User: A tryptophan lies on a strand of this Pseudomonadota phage tail protein, within the site an 81-residue minibinder is modelled to cover.

Target: MQVTGRVFITVKGQRLRSKEGAKLRNFGEVERTGVEADTGVAGYKEATRIPEIECTLIHASDTSLSDLLNIKSENISFDTDTGRSYVLRGAWCTGAFELASGELNVKFQGMKCEEA

Starting binder: GRLTRREVERLDARLQDLRQLLYIVYNRRPSKSDAAEDLAQRGAEVNQRLAAAVQRGEDADADDFERAIDRLEREAERLAQ

Here is the predicted structure of the unmutated complex.
Amino acid sequence: MQVTGRVFITVKGQRLRSKEGAKLRNFGEVERTGVEADTGVAGYKEATRIPEIECTLIHASDTSLSDLLNIKSENISFDTDTGRSYVLRGAWCTGAFELASGELNVKFQGMKCEEA
Amino acid sequence: GRLTRREVERLDARLQDLRQLLYIVYNRRPSKSDAAEDLAQRGAEVNQRLAAAVQRGEDADADDFERAIDRLEREAERLAQ
């Protein structure tokens, strides 16, 4: 699921200051891909995609880059302004990079994503 | 010396592949889910060390990271059997 409106992301009970456009991907989904053999017979190969949250943090004065990279197994809440809530369980930060001064693009992946 | 860009890209890719395997084990092998989560956490620790080395521009040996990932891959493959 992709959400481009206001989203609230919470880690360890702390709301992250994120911009609009946070994305929740691969919620409960097993991705299927087509495979074509040399004999011309088409087939499907199931691919499991890790659920992930991608967001851009604004002036994360309370959250440093190293604090994000130290996330190794946490529950992360993804709450939309339309009232839908999701929890990414056993989550870790897979990468963080600075887009501009005071803005960090961050990606979390987890072991399971549940709708609350 | 410092890790080269190519070395970092390879190590990142290997860590992502490990996470993919452990995610599959966690969700498809219930008797192995605790062990898969433990390995995923240990993989996150390797990722943390890699990111810190890159961020700080520190001298690091890519072979040390490769060996750590090798060990985790062997353990993960054993769980997947």

How do they meet?

Model: Binder helix 1 lies along target T48, I50 and M111, helix 2 reaches target K72 and S73, and both touch that tryptophan, W92. All structures and binding changes here are computed, with no measurement to confirm them. Each variant alters the baseline, the best binder so far.

User: In helix 1, Q20 hydrogen-bonds to target T48's backbone, and Y23 covers target T48, I50, P51 and M111. Would Q20L/Y23F be a step backward?

Model: Yes, predicted binding worsens. No reliable pose emerges, so neither substitution can be singled out.

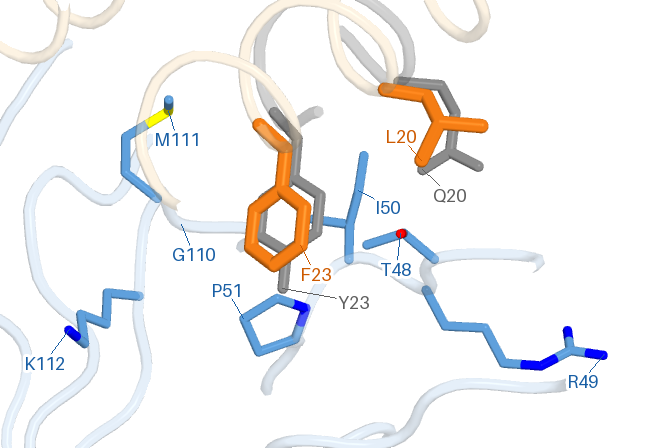
Q20L/Y23F near target T48, I50 and M111, with old side chains gray, new ones orange and target residues blue. In every panel, a dashed line is a polar contact in that particular model; some don't hold up in repeat predictions, and the text doesn't count them.

User: I24 touches target T48, and E45, in helix 2, touches target K72. Would I24L/E45S bind less well?

Model: No, it is predicted to bind better and becomes the baseline. Both new residues only graze those partners, leaving the gain unexplained.

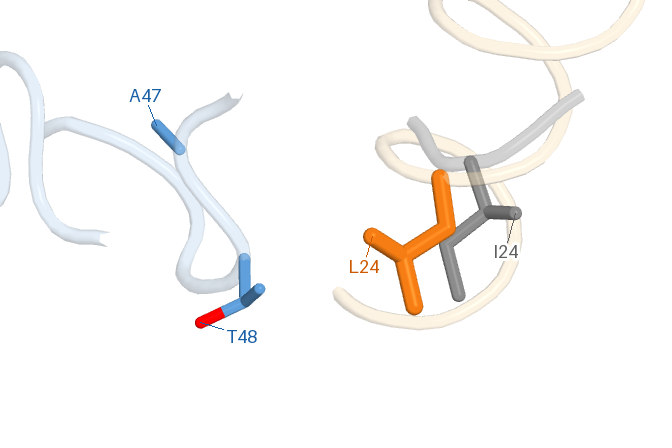
I24L beside target A47 and T48.

User: Y23 now rests against target R49, I50, P51 and M111. Does Y23V enhance affinity?

Model: Yes, modelled affinity rises, and V23 stays. It contacts target T48, I50 and M111, while binder Q41 reaches target K72. A compact hydrophobic group may let the helices settle better.

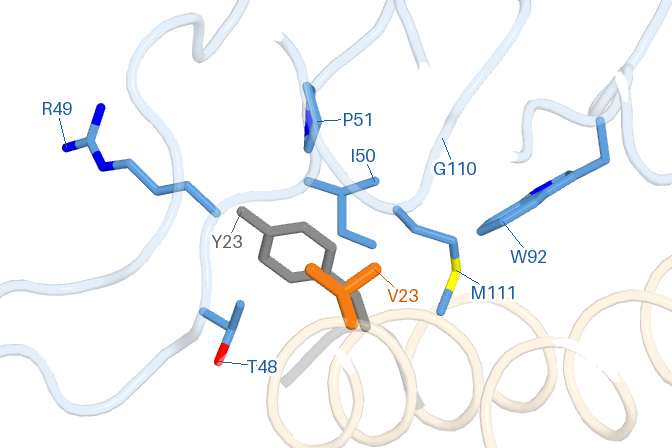
Y23V among target T48, I50 and M111.

User: E37, in helix 2, hydrogen-bonds to target S73. Is E37D expected to increase affinity?

Model: No, a decrease is expected. The bond survives, though the shorter side chain may make it with poorer geometry.

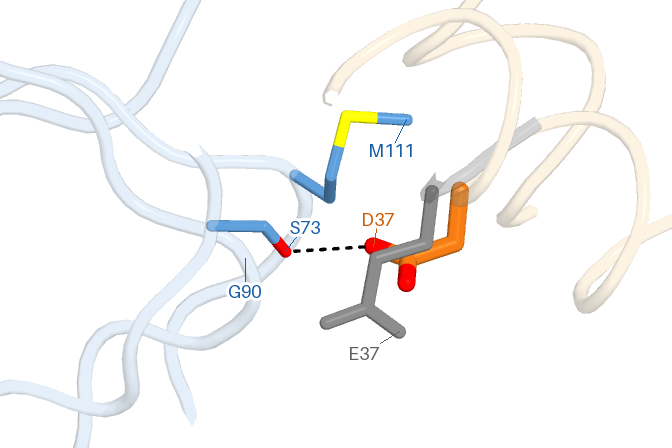
E37D near target S73 and M111.

User: Y26, in helix 1, lies against target M111 and K112. How is binding affected by Y26I/E37D?

Model: Very negatively, in the prediction. I26 keeps both partners and D37 forms a salt bridge with target R89, but the binder shifts, and its residues 20, 23 and 24 lose contacts with target T48. The charge pair apparently cannot compensate.

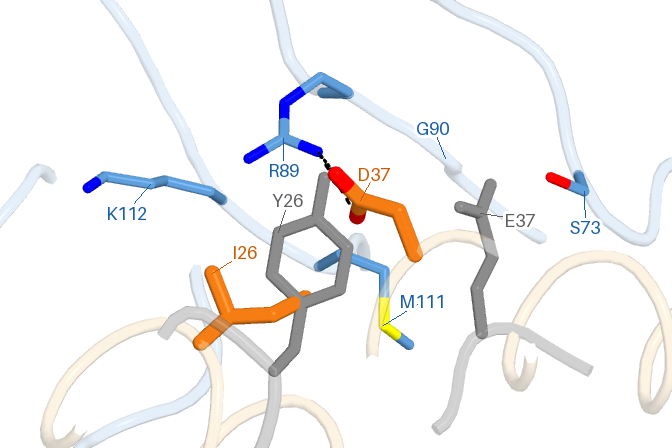
Y26I/E37D near target S73, R89, M111 and K112.

User: In helix 2, Q41 touches target K72 and S73, and N47 hydrogen-bonds to the target backbone at C93 and T94. Would Q41R/N47Q be a setback?

Model: No, a predicted step forward, and both carry over. R41 keeps the same partners and Q47 only brushes its own, but binder Q48 gains backbone hydrogen bonds to target L69 and I71, which may explain the benefit.

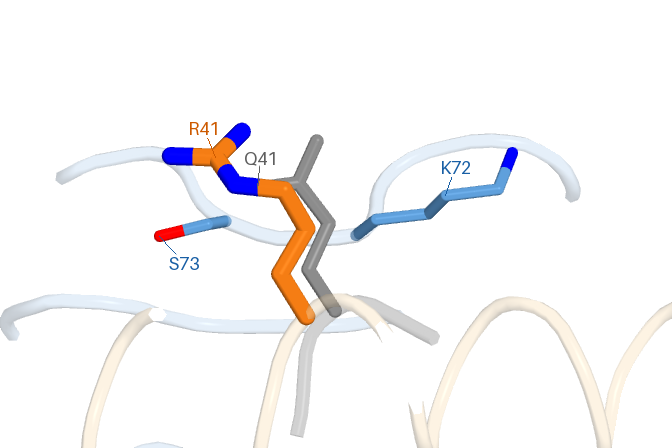
Q41R beside target K72 and S73.

User: V23 contacts target T48, I50 and M111, and S45 touches target K72. Would V23A/S45Y bind less well?

Model: Yes, far less well by prediction, with no dependable pose. Alanine may underfill the hydrophobic patch, or tyrosine may crowd the lysine.

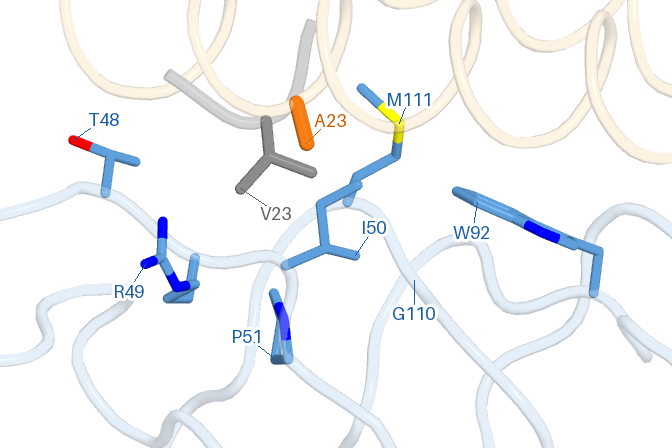
V23A among target T48, I50 and M111.

User: R19, in helix 1, leans on target W92, and R41 on target K72 and S73. Does R19W/R41Y enhance affinity?

Model: No, computed affinity is greatly diminished. W19 moves to target I50, Y41 meets target K72 and W92, and binder A44 and S45 lose that lysine. The bulky rings probably disturb neighbouring packing.

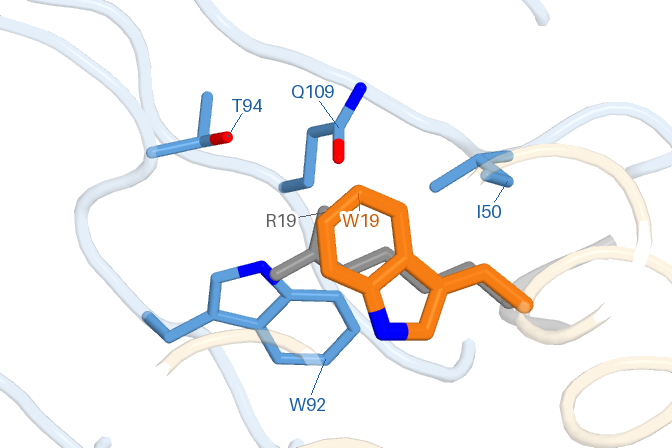
R19W near target I50 and W92.

User: A40, in helix 2, sits against target M111. Is A40V expected to increase affinity?

Model: No, a large decrease is expected. Valine adds contact with target W92, but binder A44 loses that ring and binder V23 loses target I50. The extra methyl groups seem to wedge the surfaces apart.

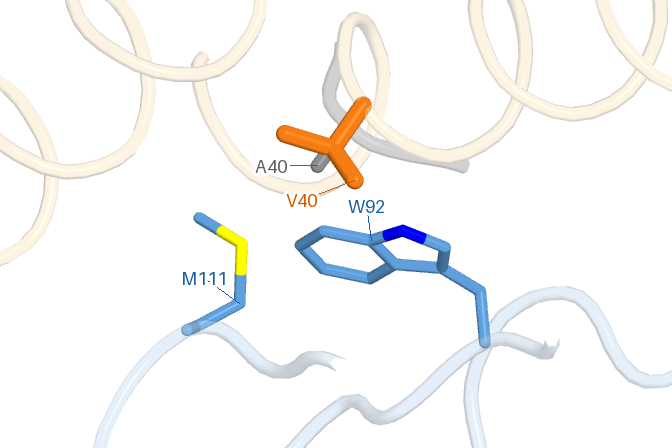
A40V beside target W92 and M111.

User: How is binding affected by Y26Q, which replaces the ring against target M111 and K112?

Model: Predicted binding falls sharply, and no convincing pose remains. Glutamine probably cannot match the ring's broad contact with methionine and the lysine's hydrocarbon stem.

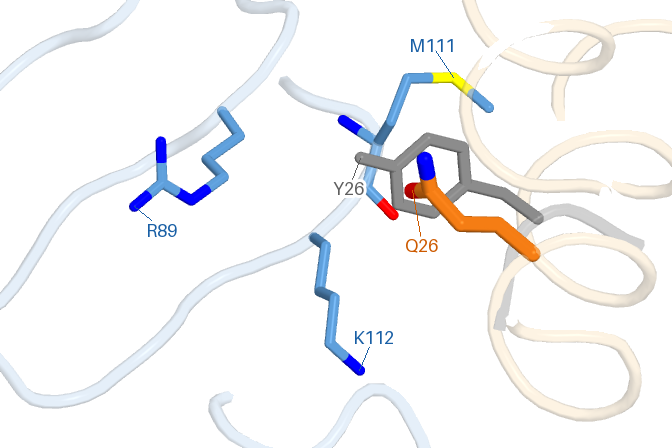
Y26Q near target M111 and K112.

User: Q20 now touches target I50, and R41 still meets target K72 and S73. Would Q20E/R41Q be a step backward?

Model: Yes, modelled binding worsens. Those contacts persist, and binder R28 even gains a salt bridge to target E46. Placing a charge beside isoleucine may be costly.

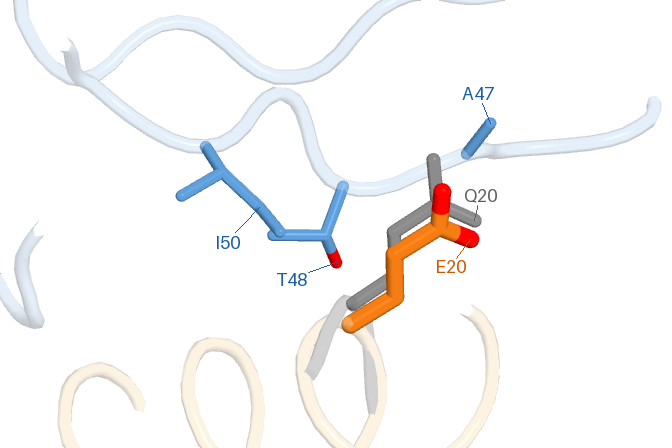
Q20E near target T48 and I50.

User: R19 touches target W92, and A44, in helix 2, touches target K72 and W92. Would R19Y/A44E bind less well?

Model: Yes, weaker binding is predicted. Both keep their partners, and E44 bonds to target S73's backbone. Other hydrogen bonds form too, though binder Q48 loses its bond to target K72. Stripping water from glutamate may outweigh the additions.

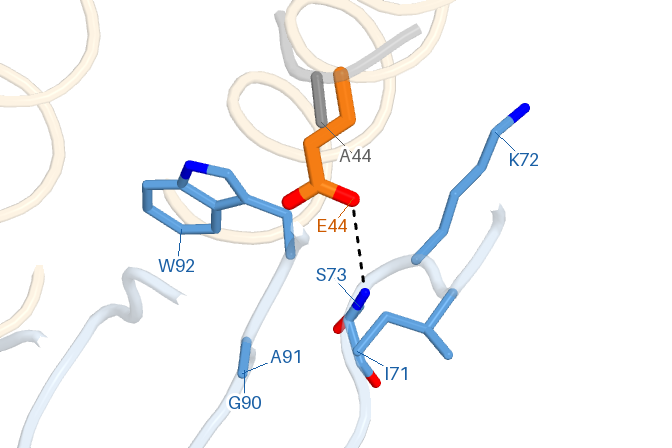
A44E among target K72, S73 and W92.

User: R41 and S45 both contact target K72. Does R41Q/S45E show enhanced affinity?

Model: No, predicted affinity is diminished. These restored starting residues keep the baseline's partners, so the contacts offer no explanation.

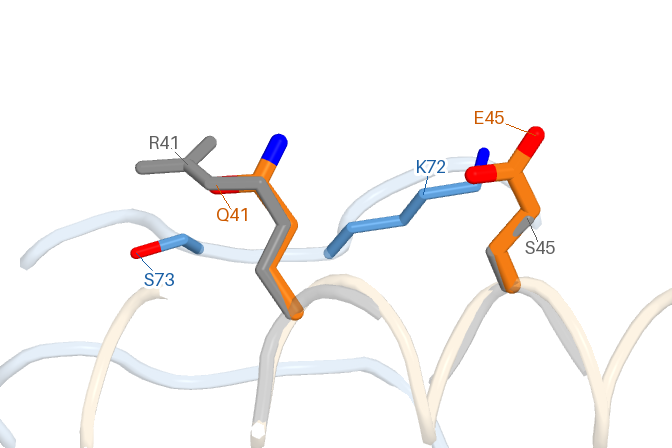
R41Q/S45E beside target K72 and S73.

User: With Y26 on target M111 and K112, and R41 on target K72 and S73, is Y26V/R41L expected to increase affinity?

Model: No, a steep drop is expected. V26 keeps its partners and L41 only skims its own, while binder N27 and E37 lose their hydrogen bonds to target M111 and S73. The tyrosine may help hold those neighbours in place.

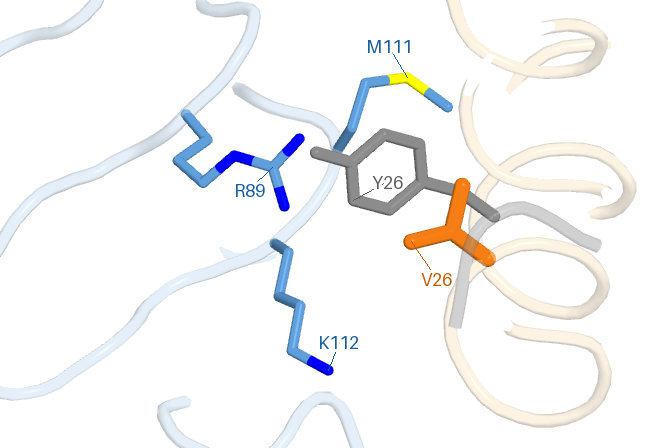
Y26V near target M111 and K112.

User: Q20 meets target I50, and Y26 target M111 and K112. How is binding affected by Q20P/Y26N?

Model: Negatively, as modelled. P20 retains its contact, but N26 loses target K112, and binder N27 loses its hydrogen bond. Proline may also distort helix 1.

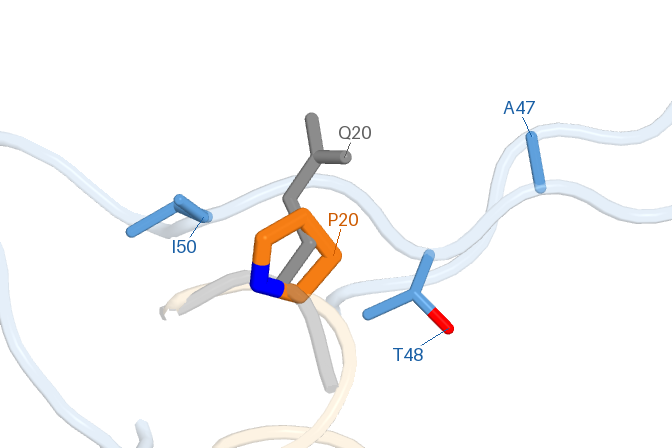
Q20P near target T48 and I50.

User: Would Q20H/Y26Q, at those same contacts, set the binder back?

Model: Yes, predicted binding is much worse. The pose is uncertain, as with Y26Q alone, so losing the tyrosine could be enough to explain it.

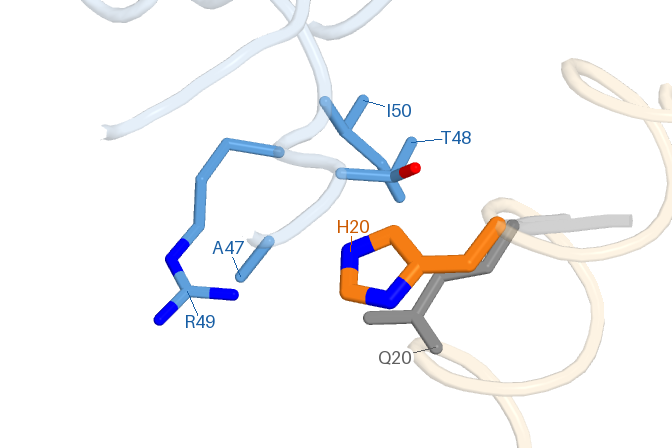
Q20H near target T48, R49 and I50.

User: R19 rests on target W92, and R41 on target K72 and S73. Would R19L/R41S bind less well?

Model: No, it is predicted to bind better, making it the baseline. L19 keeps the tryptophan, S41 keeps the lysine, and binder R28 pairs with target E46. Leucine may suit the nonpolar ring better than arginine, though neither substitution is assessed alone.

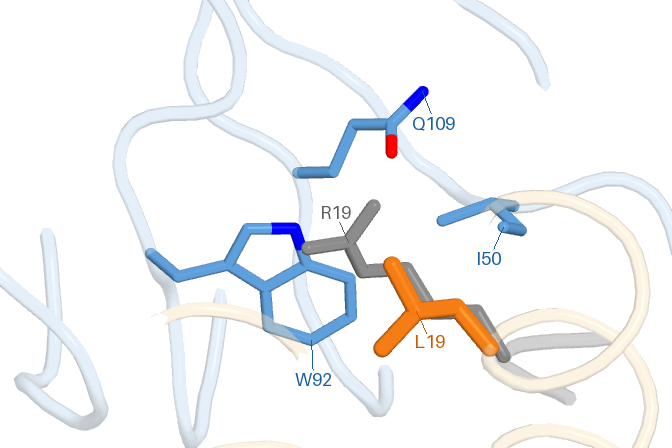
R19L near target I50 and W92.

User: Q20 touches target I50, and A44 target W92. Does Q20Y/A44E enhance affinity?

Model: No, computed affinity is much diminished. E44 keeps its partner, and Y20 spreads over target T48, R49 and I50, adding a backbone hydrogen bond. However, binder V23 and L24 lose target T48, and binder Y26 loses target K112, suggesting that helix 1 is levered away.

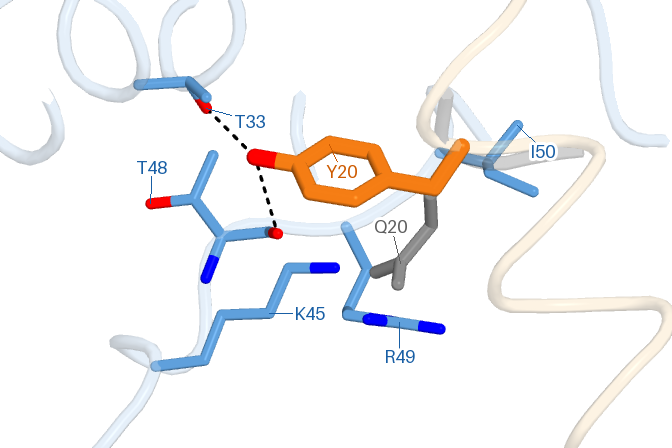
Q20Y beside target T48, R49 and I50.

User: Which design is best overall?

Model: The one carrying R19L/Y23V/I24L/Q41S/E45S/N47Q. It is predicted to bind far better than the start, and its interface is modelled with confidence.

Final binder: GRLTRREVERLDARLQDLLQLLVLVYNRRPSKSDAAEDLASRGASVQQRLAAAVQRGEDADADDFERAIDRLEREAERLAQ

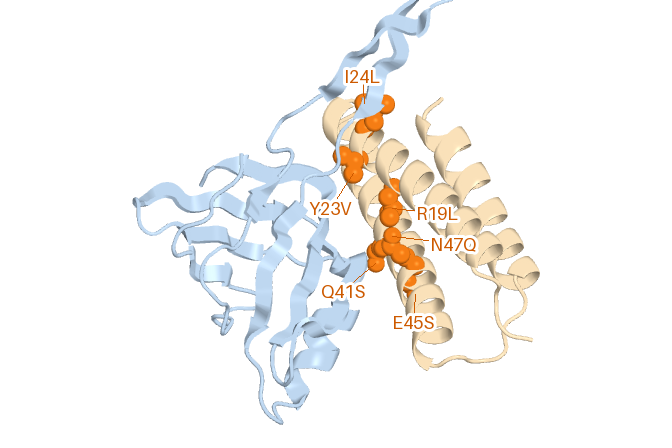
The final complex, with the target pale blue, the binder pale orange and side chains that differ from the start as orange spheres.

User: What does this target want from a binder?

Model: The predictions favor close hydrophobic packing across target I50, W92 and M111. Single substitutions give the clearest guidance for the binder: compact valine at 23, tyrosine at 26, small alanine at 40, and glutamate over aspartate at 37. Support for L19, L24, S41, S45 and Q47, and for keeping Q20 and A44, comes only from paired changes.

Around that core, the favored design has binder N27 bonding to target M111's backbone, binder R28 pairing with target E46, and binder Q48 bonding to the target backbone at L69, I71 and C93.

The predictions argue against removing the ring at binder position 26 or adding bulk at 40, and, less directly, against aromatics at 19 or 20 and glutamate at 44 or 45. An extra hydrogen bond or salt bridge does not appear to repay disturbing the central packing.